User: The binder here, a 73-residue minibinder, covers the face of a Sulfurimonas thioredoxin family protein around its CxxC motif, along with nearby loops, a strand edge, an exposed tryptophan and part of a helix. These are the two sequences.
Target: MKYFLILLALSLSLFADSIEWNKDYKTAVEKAKKTDKLVFVFITSKDCKFCKKLKETTLEDKNIVQKINKAYSSVIVMKDKDFFPSKLNAKATPMLYFLDKNENIIDYSLGYWDVADFNFILKDVQKRYLKGMKK
Starting binder: GSARYKAYLNYSIETIREILEILLVQFLRQSSDDDDDDDPKKKSLKERISKWTKKELIDYLLDNFGDQIDVPD

Co-folded model of the target and the binder:
């Protein structure tokens, strides 16, 4: 009786309202290694309307936030300002990369996508990651 | 005419084609079609855009994906 109320209260307090963004790319990778997570890289550009839309709509969905925070160490980087590896090509934005903790590219996504489409993207990333682990 | 059209003009045709190919592959995967490399719709569309002019590529991007991506000037 008593501890199920504690578990309910802990459950409510553990739900983050937003994605836990690291301060920079290197910190995101270090945290991924320490916590055995993947890396989620959100590449933006100056005055990117659809980056703002993605960040303020799809990436604020409670279920997406929970999935990303559970499986990924996340970072936002701006083209021509912030460091990220040159192999992460971003000729248009928003550009998303899903890496393993050793910085290998699992998958990528270009453009604004709504919650339903983004859930599919996340599912496909996990499927590709598991397939690559099987050899 | 638009500022977005002019921003695309600064990019090479190869870059514009690459952007469109990425978006089309993503779009086809989300329509619940078989994600096989031999998908006739995917292969046919990819072959079609390889022959398009720069203007045709930009027009298609703006008409079909203009509310999804930004290209820096």
What holds them together at the outset?

Expert: Mostly the binder's second helix. Its I22 and L23 lie against the target's L110, Q26 hydrogen-bonds to S109 and to the backbone of L110, Q30 rests on W113, D117 and F120, and R29 forms a salt bridge with D107. A binder loop adds Q68, bonded to Y112, I69 against L110, and D70, which hydrogen-bonds to the backbone of K49 and F50. The structures are computed, and so are the binding effects, so experiments could disagree. Each mutant is compared with the reference, meaning the best design so far.

User: Start with Y11M/I19V/I69T, which changes two loop positions and one on helix 2. What's its predicted effect on binding?

Expert: Negative. The reference stays as it was. M11 touches the target's K91 as lightly as Y11 did. V19 trades I19's contacts with K91 and A92 for one with L110, while T69 still meets L110. Threonine's hydroxyl may suit that greasy contact less well than isoleucine, but the three mutations weren't separated.

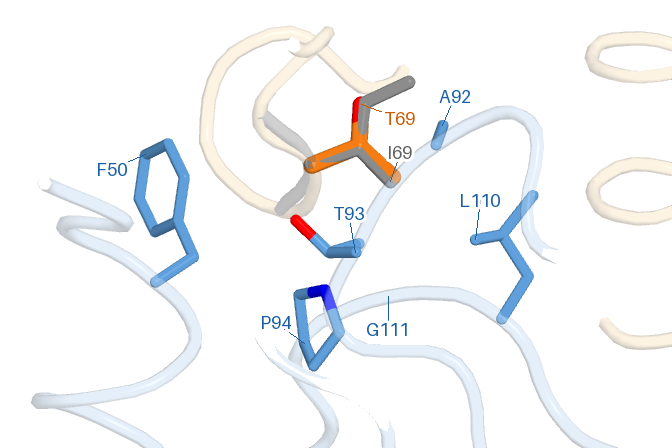
Close-up of I69T, with the old side chain in gray, the new one in orange and the target's F50, A92, T93, P94, L110 and G111 in blue. Throughout, dashed lines are the polar contacts of just the one model drawn; the description keeps to bonds found in a majority of the models.

User: Next is Q68K, in the loop. Summarise the predicted binding consequence.

Expert: Unaltered binding, so the reference is kept. K68 retains both of Q68's hydrogen bonds with Y112, one backbone to backbone and one from its side chain to the target's backbone, and it also reaches W113. Elsewhere, V71 gains contact with A92 and E18 loses its salt bridge with K91. The preserved bonds probably explain why so little changes.

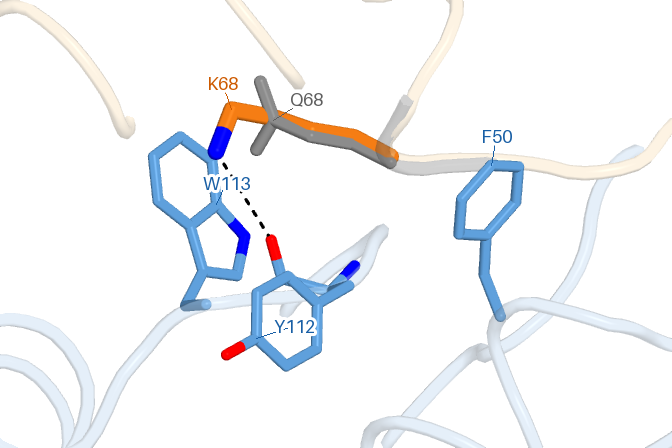
Close-up of Q68K beside the target's F50, Y112 and W113.

User: D35E lengthens an acidic loop side chain. Is it predicted to be the better binder?

Expert: No, predicted comparable, and the reference doesn't change. D35 hardly meets the target, coming only near R128. E35 forms a salt bridge with K127 but also sits close to D124, which is acidic too. The attraction and the repulsion may roughly cancel.

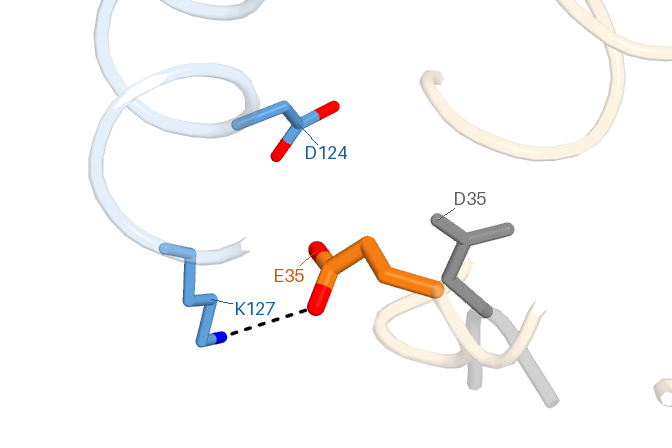
Close-up of D35E beside the target's D124 and K127, with the old binder laid onto the new pose.

User: What's the predicted verdict on Q30I, on helix 2?

Expert: Favourable: binding is predicted to improve, and Q30I becomes the reference. Q30 lies against W113, D117 and F120. I30 keeps all three contacts and adds I121. This patch is largely nonpolar, so a greasy side chain likely suits it better than glutamine's polar amide.

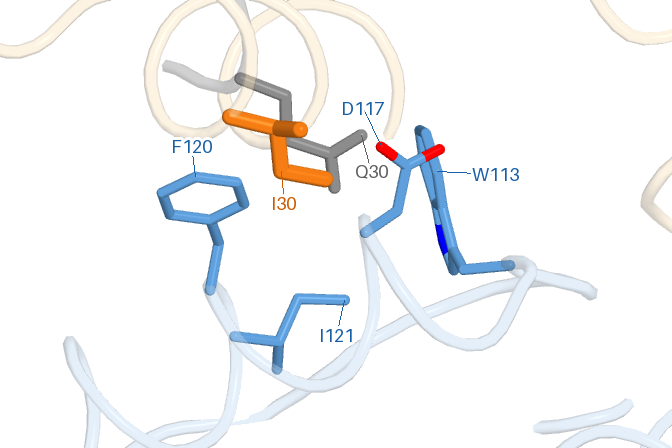
Close-up of Q30I beside the target's W113, D117, F120 and I121.

User: On the same helix, does I22L do anything to predicted binding at all?

Expert: Yes, it is predicted to strengthen it, and I22L joins Q30I in the reference. Both side chains pack against Y108 and L110, but with L22 the binder's own backbone also hydrogen-bonds to Y108. I69 gains A92, while Y11 loses its hydrogen bond to the backbone of K91 and R29 loses a salt bridge with D124. Since leucine and isoleucine are equally greasy, the difference is presumably one of shape.

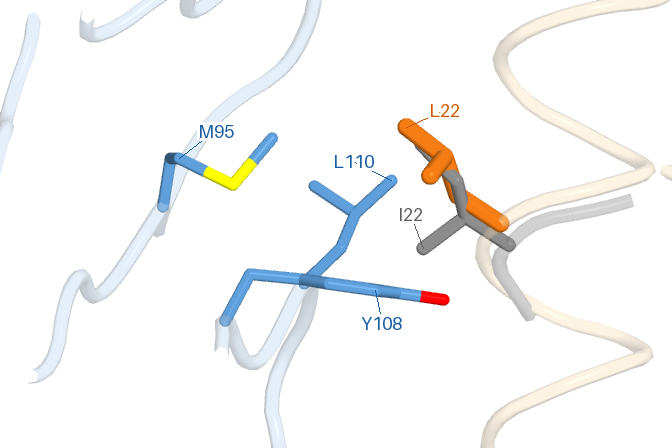
Close-up of I22L beside the target's M95, Y108 and L110.

User: F65Y adds a hydroxyl on helix 4. Is it predicted to be an improvement on the reference?

Expert: No, a step backward, so the reference stands. Neither F65 nor Y65 has a lasting contact with the target, so the interface doesn't explain the result. The added polar group may disturb packing within the binder itself.

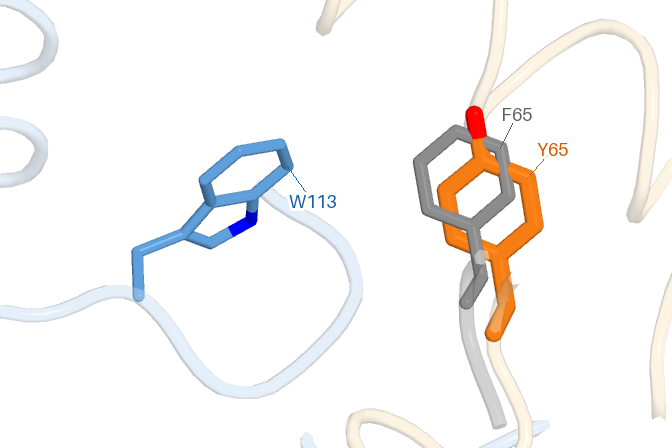
Close-up of F65Y, with the target's W113 drawn.

User: R4M/Q68K/I69V combines a helix 1 mutation with two in the loop. What's the predicted effect?

Expert: Positive. All three mutations enter the reference. R4 only grazed F50, and M4 has no stable target contact. K68 keeps its predecessor's hydrogen bonds with Y112 and leans on W113. V69 gives up A92 but holds L110. Y11 regains its contact and hydrogen bond with K91, while D67 loses F50. Q68K alone was predicted neutral on an earlier reference, and nothing here shows which mutation, or which pairing, brings the gain.

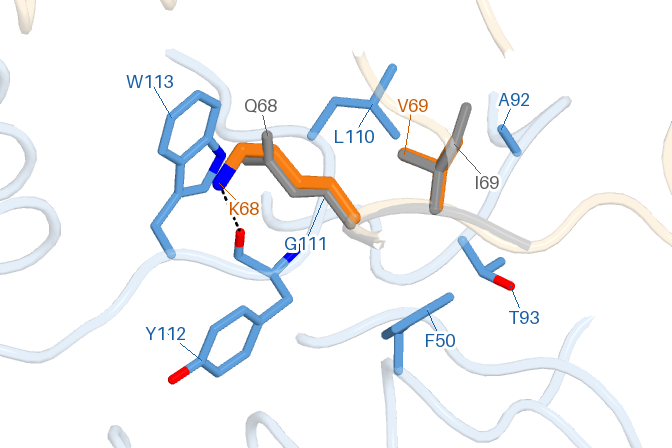
Close-up of Q68K and I69V beside the target's F50, A92, T93, L110, G111, Y112 and W113.

User: Now I30L/D67T/V69K, one mutation on helix 2 and two in the loop. Summarise the predicted consequence.

Expert: Strongly reduced binding, and the reference is unchanged. I30 had packed on W113, D117 and I121, D67 had lightly touched F50 and Y112, and V69 had sat against L110. For the mutant, the model can't settle on a reliable bound arrangement, so its new contacts can't be read. A charged lysine facing L110 is a plausible problem, but the mutations weren't tested apart.

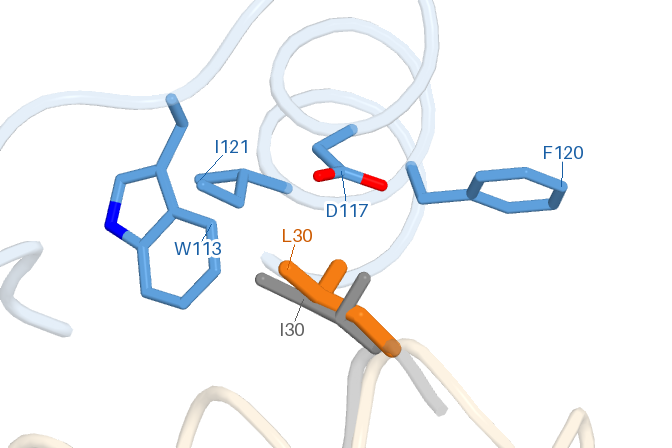
Close-up of I30L, with the target's W113, D117, F120 and I121 drawn.

User: L23F puts an aromatic ring on helix 2. Is it predicted to be the better binder?

Expert: No, predicted far worse, and the reference holds. L23 packs on L110 alone, whereas F23 touches L110, G111 and W113. More contacts don't mean a better predicted binder here. The ring is bulkier than leucine and may be too large for the space.

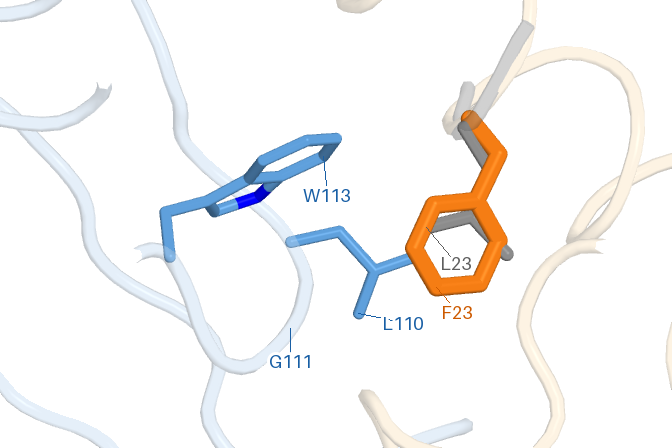
Close-up of L23F beside the target's L110, G111 and W113.

User: What's the predicted verdict on L23F/Q26A/R29S, all on helix 2?

Expert: Unfavourable, with much weaker binding predicted. The reference remains. Q26 had bonded to S109 and the backbone of L110, and R29 had paired with D107. Alanine and serine can't replace those interactions in kind. Still, no dependable bound pose emerges, and L23F alone already scored as a large loss, so the share of the other two is unknown.

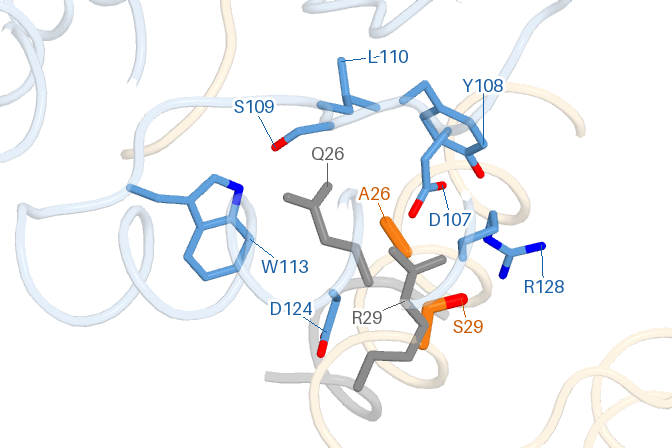
Close-up of Q26A and R29S, with the target's D107, Y108, S109, L110, W113, D124 and R128 drawn.

User: Does Q26R, taken alone, do anything to predicted binding?

Expert: Yes, it is predicted to weaken it, so Q26 stays in the reference. R26 gains salt bridges with D107 and D124, a hydrogen bond to the backbone of Y108, and contact with I121. It gives up Q26's hydrogen bonds to S109 and the backbone of L110, and L22's backbone bond to Y108 goes as well. The new charge pairs apparently don't make up for what is lost.

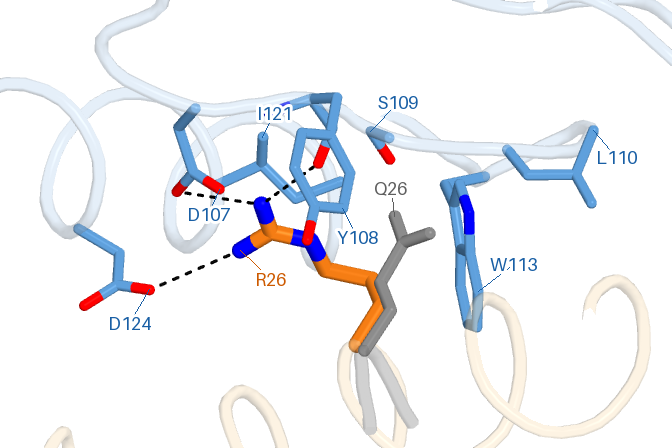
Close-up of Q26R beside the target's D107, Y108, S109, L110, W113, I121 and D124.

User: Would L23V/Q26Y/I30L, again all on helix 2, be a predicted improvement on the reference?

Expert: No, a step backward, and the reference is retained. V23 still meets L110. Y26 bonds to D107 but loses Q26's hydrogen bonds to S109 and the backbone of L110. L30 swaps I121 for F120. L22's backbone bond to Y108 disappears, as does the K68 side chain's bond to the backbone of Y112. Those lost hydrogen bonds may matter, though no single mutation can be blamed.

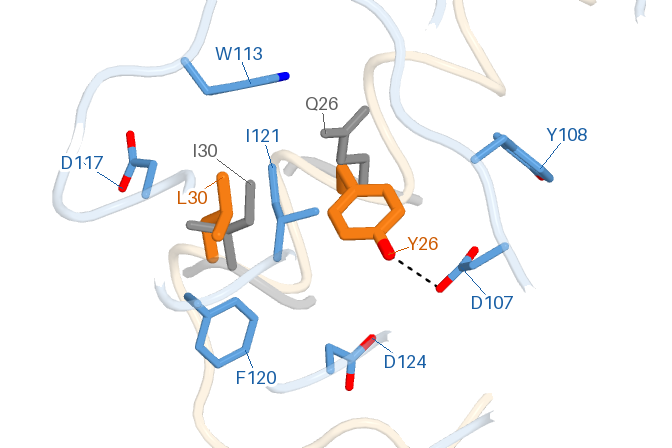
Close-up of Q26Y and I30L beside the target's D107, Y108, W113, D117, F120, I121 and D124.

User: L24A trims a helix 2 side chain. Predicted effect?

Expert: Negative, and by a large margin. L24 remains in the reference. Neither version has a lasting contact with the target, and the mutant even gains an E18 salt bridge with K91 and a D67 contact with F50. The interface therefore doesn't account for the loss. More likely, L24 helps pack the binder's interior and alanine is too small to fill its place.

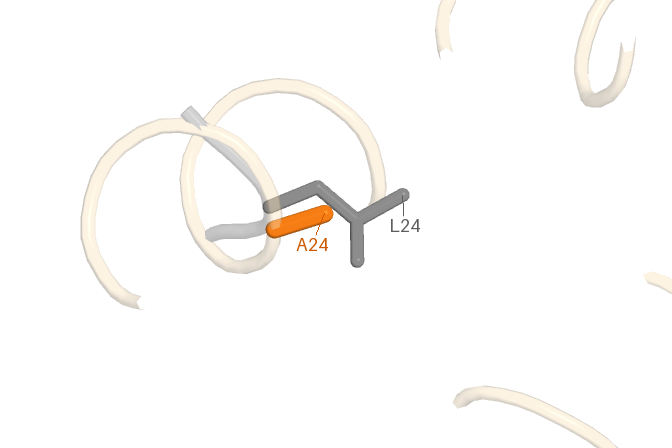
Close-up of L24A, with no target residue close enough to be drawn.

User: Summarise the predicted consequence of F27L, on helix 2.

Expert: Reduced binding, so F27 is kept in the reference. Both F27 and L27 pack on W113, but leucine has no aromatic ring to set against the tryptophan, which may be the cost. Hydrogen bonds elsewhere vanish too: E18 to N89, L22's backbone to Y108, and K68 to the backbone of Y112.

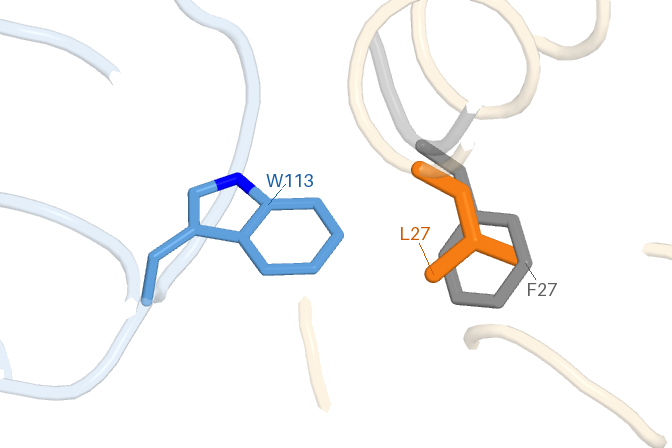
Close-up of F27L beside the target's W113.

User: Y11L removes a loop aromatic. Is it predicted to be the better binder?

Expert: No, predicted comparable, and the reference keeps Y11. The tyrosine packs on K91 and hydrogen-bonds to its backbone, while L11 has no stable target contact. Losing that interaction without a predicted penalty suggests it contributes little.

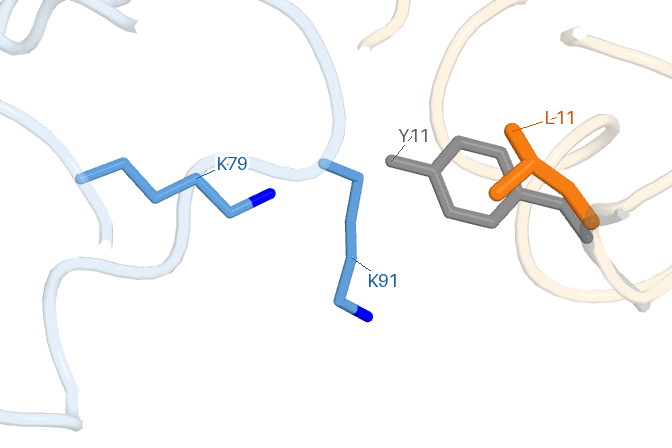
Close-up of Y11L, with the target's K79 and K91 drawn.

User: What's the predicted verdict on D35E when it is made in the current reference?

Expert: Neutral. Binding is predicted to be unchanged, and so is the reference. D35 has no lasting contact here, and E35 merely comes near D124, another acid. This time there is no salt bridge with K127. With both results neutral, the position seems to matter little so long as it stays acidic.

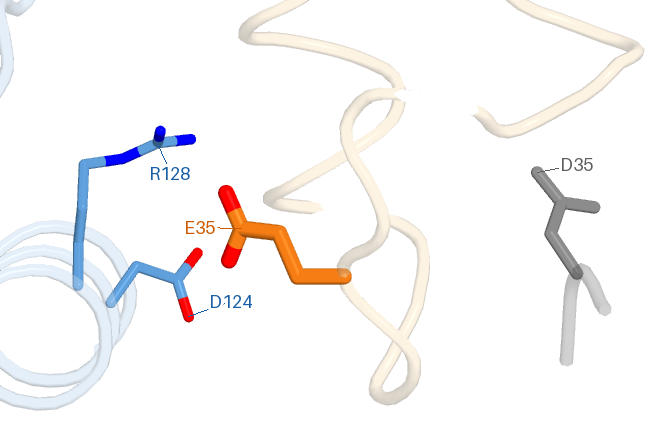
Close-up of D35E, with the target's D124 and R128 drawn and the old binder laid onto the new pose.

User: Does Y11D do anything to predicted binding?

Expert: Yes, it is predicted to weaken it, and the reference stays put. D11 loses both the packing on K91 and the hydrogen bond to its backbone, while D67 gains F50. Y11L lost the same K91 contacts at no predicted cost, so their absence isn't a sufficient reason. Aspartate's charge may be unwelcome in this loop, but the contacts don't show why.

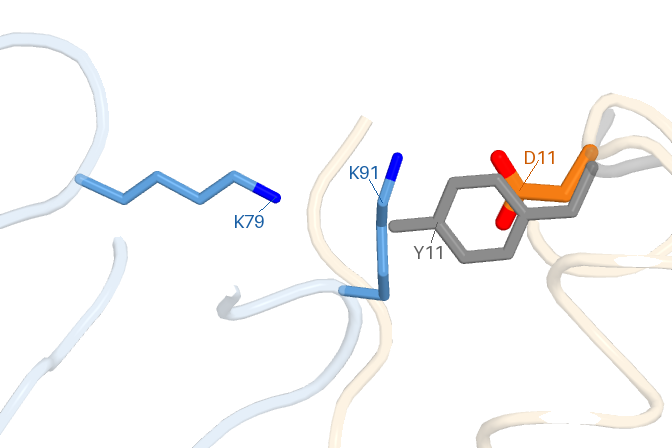
Close-up of Y11D, with the target's K79 and K91 drawn.

User: F27W swaps one helix 2 aromatic for a larger one. Is it predicted to be an improvement on the reference?

Expert: No, roughly equal, so F27 remains. Both side chains pack on W113. Tryptophan keeps the aromatic character that leucine lacked, which fits the idea that a ring is useful here.

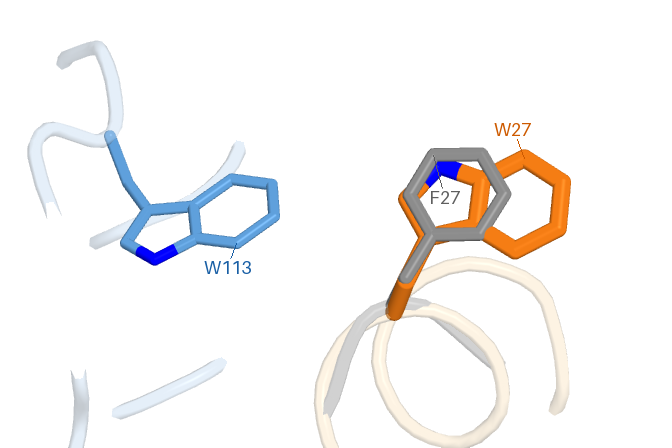
Close-up of F27W beside the target's W113.

User: And Y11R/L23P/Q26H, with one loop mutation and two on helix 2? Predicted effect?

Expert: Negative, strongly so, and the reference is unchanged. Y11's contact with K91, L23's with L110 and Q26's hydrogen bonds can't be traced in the mutant, because the model offers no trustworthy bound pose. Proline tends to break helices, so L23P is a reasonable suspect, though the mutations weren't isolated.

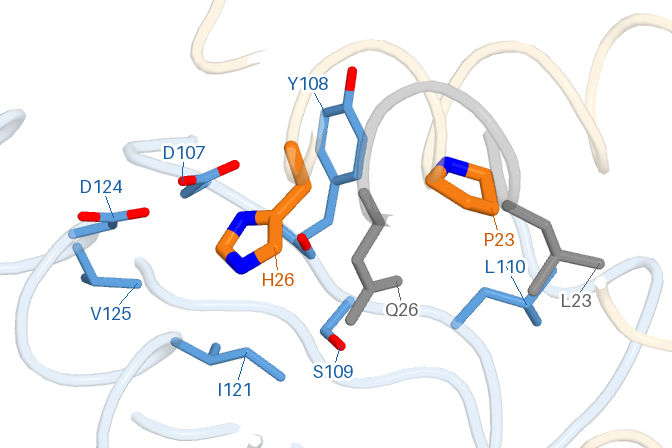
Close-up of L23P and Q26H, with the target's D107, Y108, S109, L110, I121, D124 and V125 drawn.

User: Which design is the best overall?

Expert: The one carrying R4M/I22L/Q30I/Q68K/I69V, predicted to bind far better than the starting design.
Final binder: GSAMYKAYLNYSIETIREILELLLVQFLRISSDDDDDDDPKKKSLKERISKWTKKELIDYLLDNFGDKVDVPD

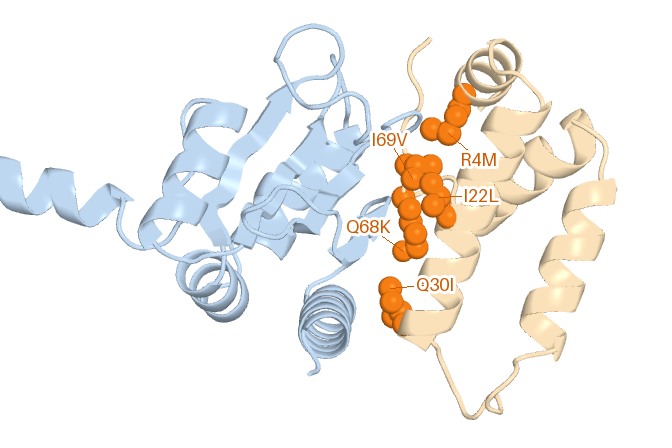
The whole final complex, with the target in pale blue, the binder in pale orange and the side chains that differ from the start shown as orange spheres.

User: So what does this target want from a binder?

Expert: The predictions favor a greasy helix face with a few well-placed polar groups. At 22, leucine is preferred to isoleucine against Y108 and L110. At 23, leucine suits L110 and phenylalanine should be avoided; valine and proline appeared only in losing combinations. At 30, isoleucine beats glutamine beside W113, D117 and I121, while leucine was never tested alone. At 27, an aromatic ring facing W113 is favored, whether phenylalanine or tryptophan.

Position 26 favors glutamine, which hydrogen-bonds to S109 and the backbone of L110. Arginine is predicted worse despite its salt bridges, and alanine, tyrosine and histidine came only in losing groups. R29 pairs with D107 and is sensible to keep, though its replacement was never isolated.

In the loop, 68 accepts glutamine or lysine, both able to bond with Y112. Position 69 probably wants a branched nonpolar side chain against L110: valine came in a winning group, threonine and lysine in losing ones. D70 was never varied, but its bonds to the backbone of K49, F50 and T93 argue for leaving it alone.

Some positions matter without touching the target. L24 and F65 are best left as they are, probably because they support the binder's fold. Position 11 tolerates leucine but not aspartate, and 35 accepts either acid. Above all, extra contacts or charge pairs are no guarantee of a better predicted binder, as L23F and Q26R both show.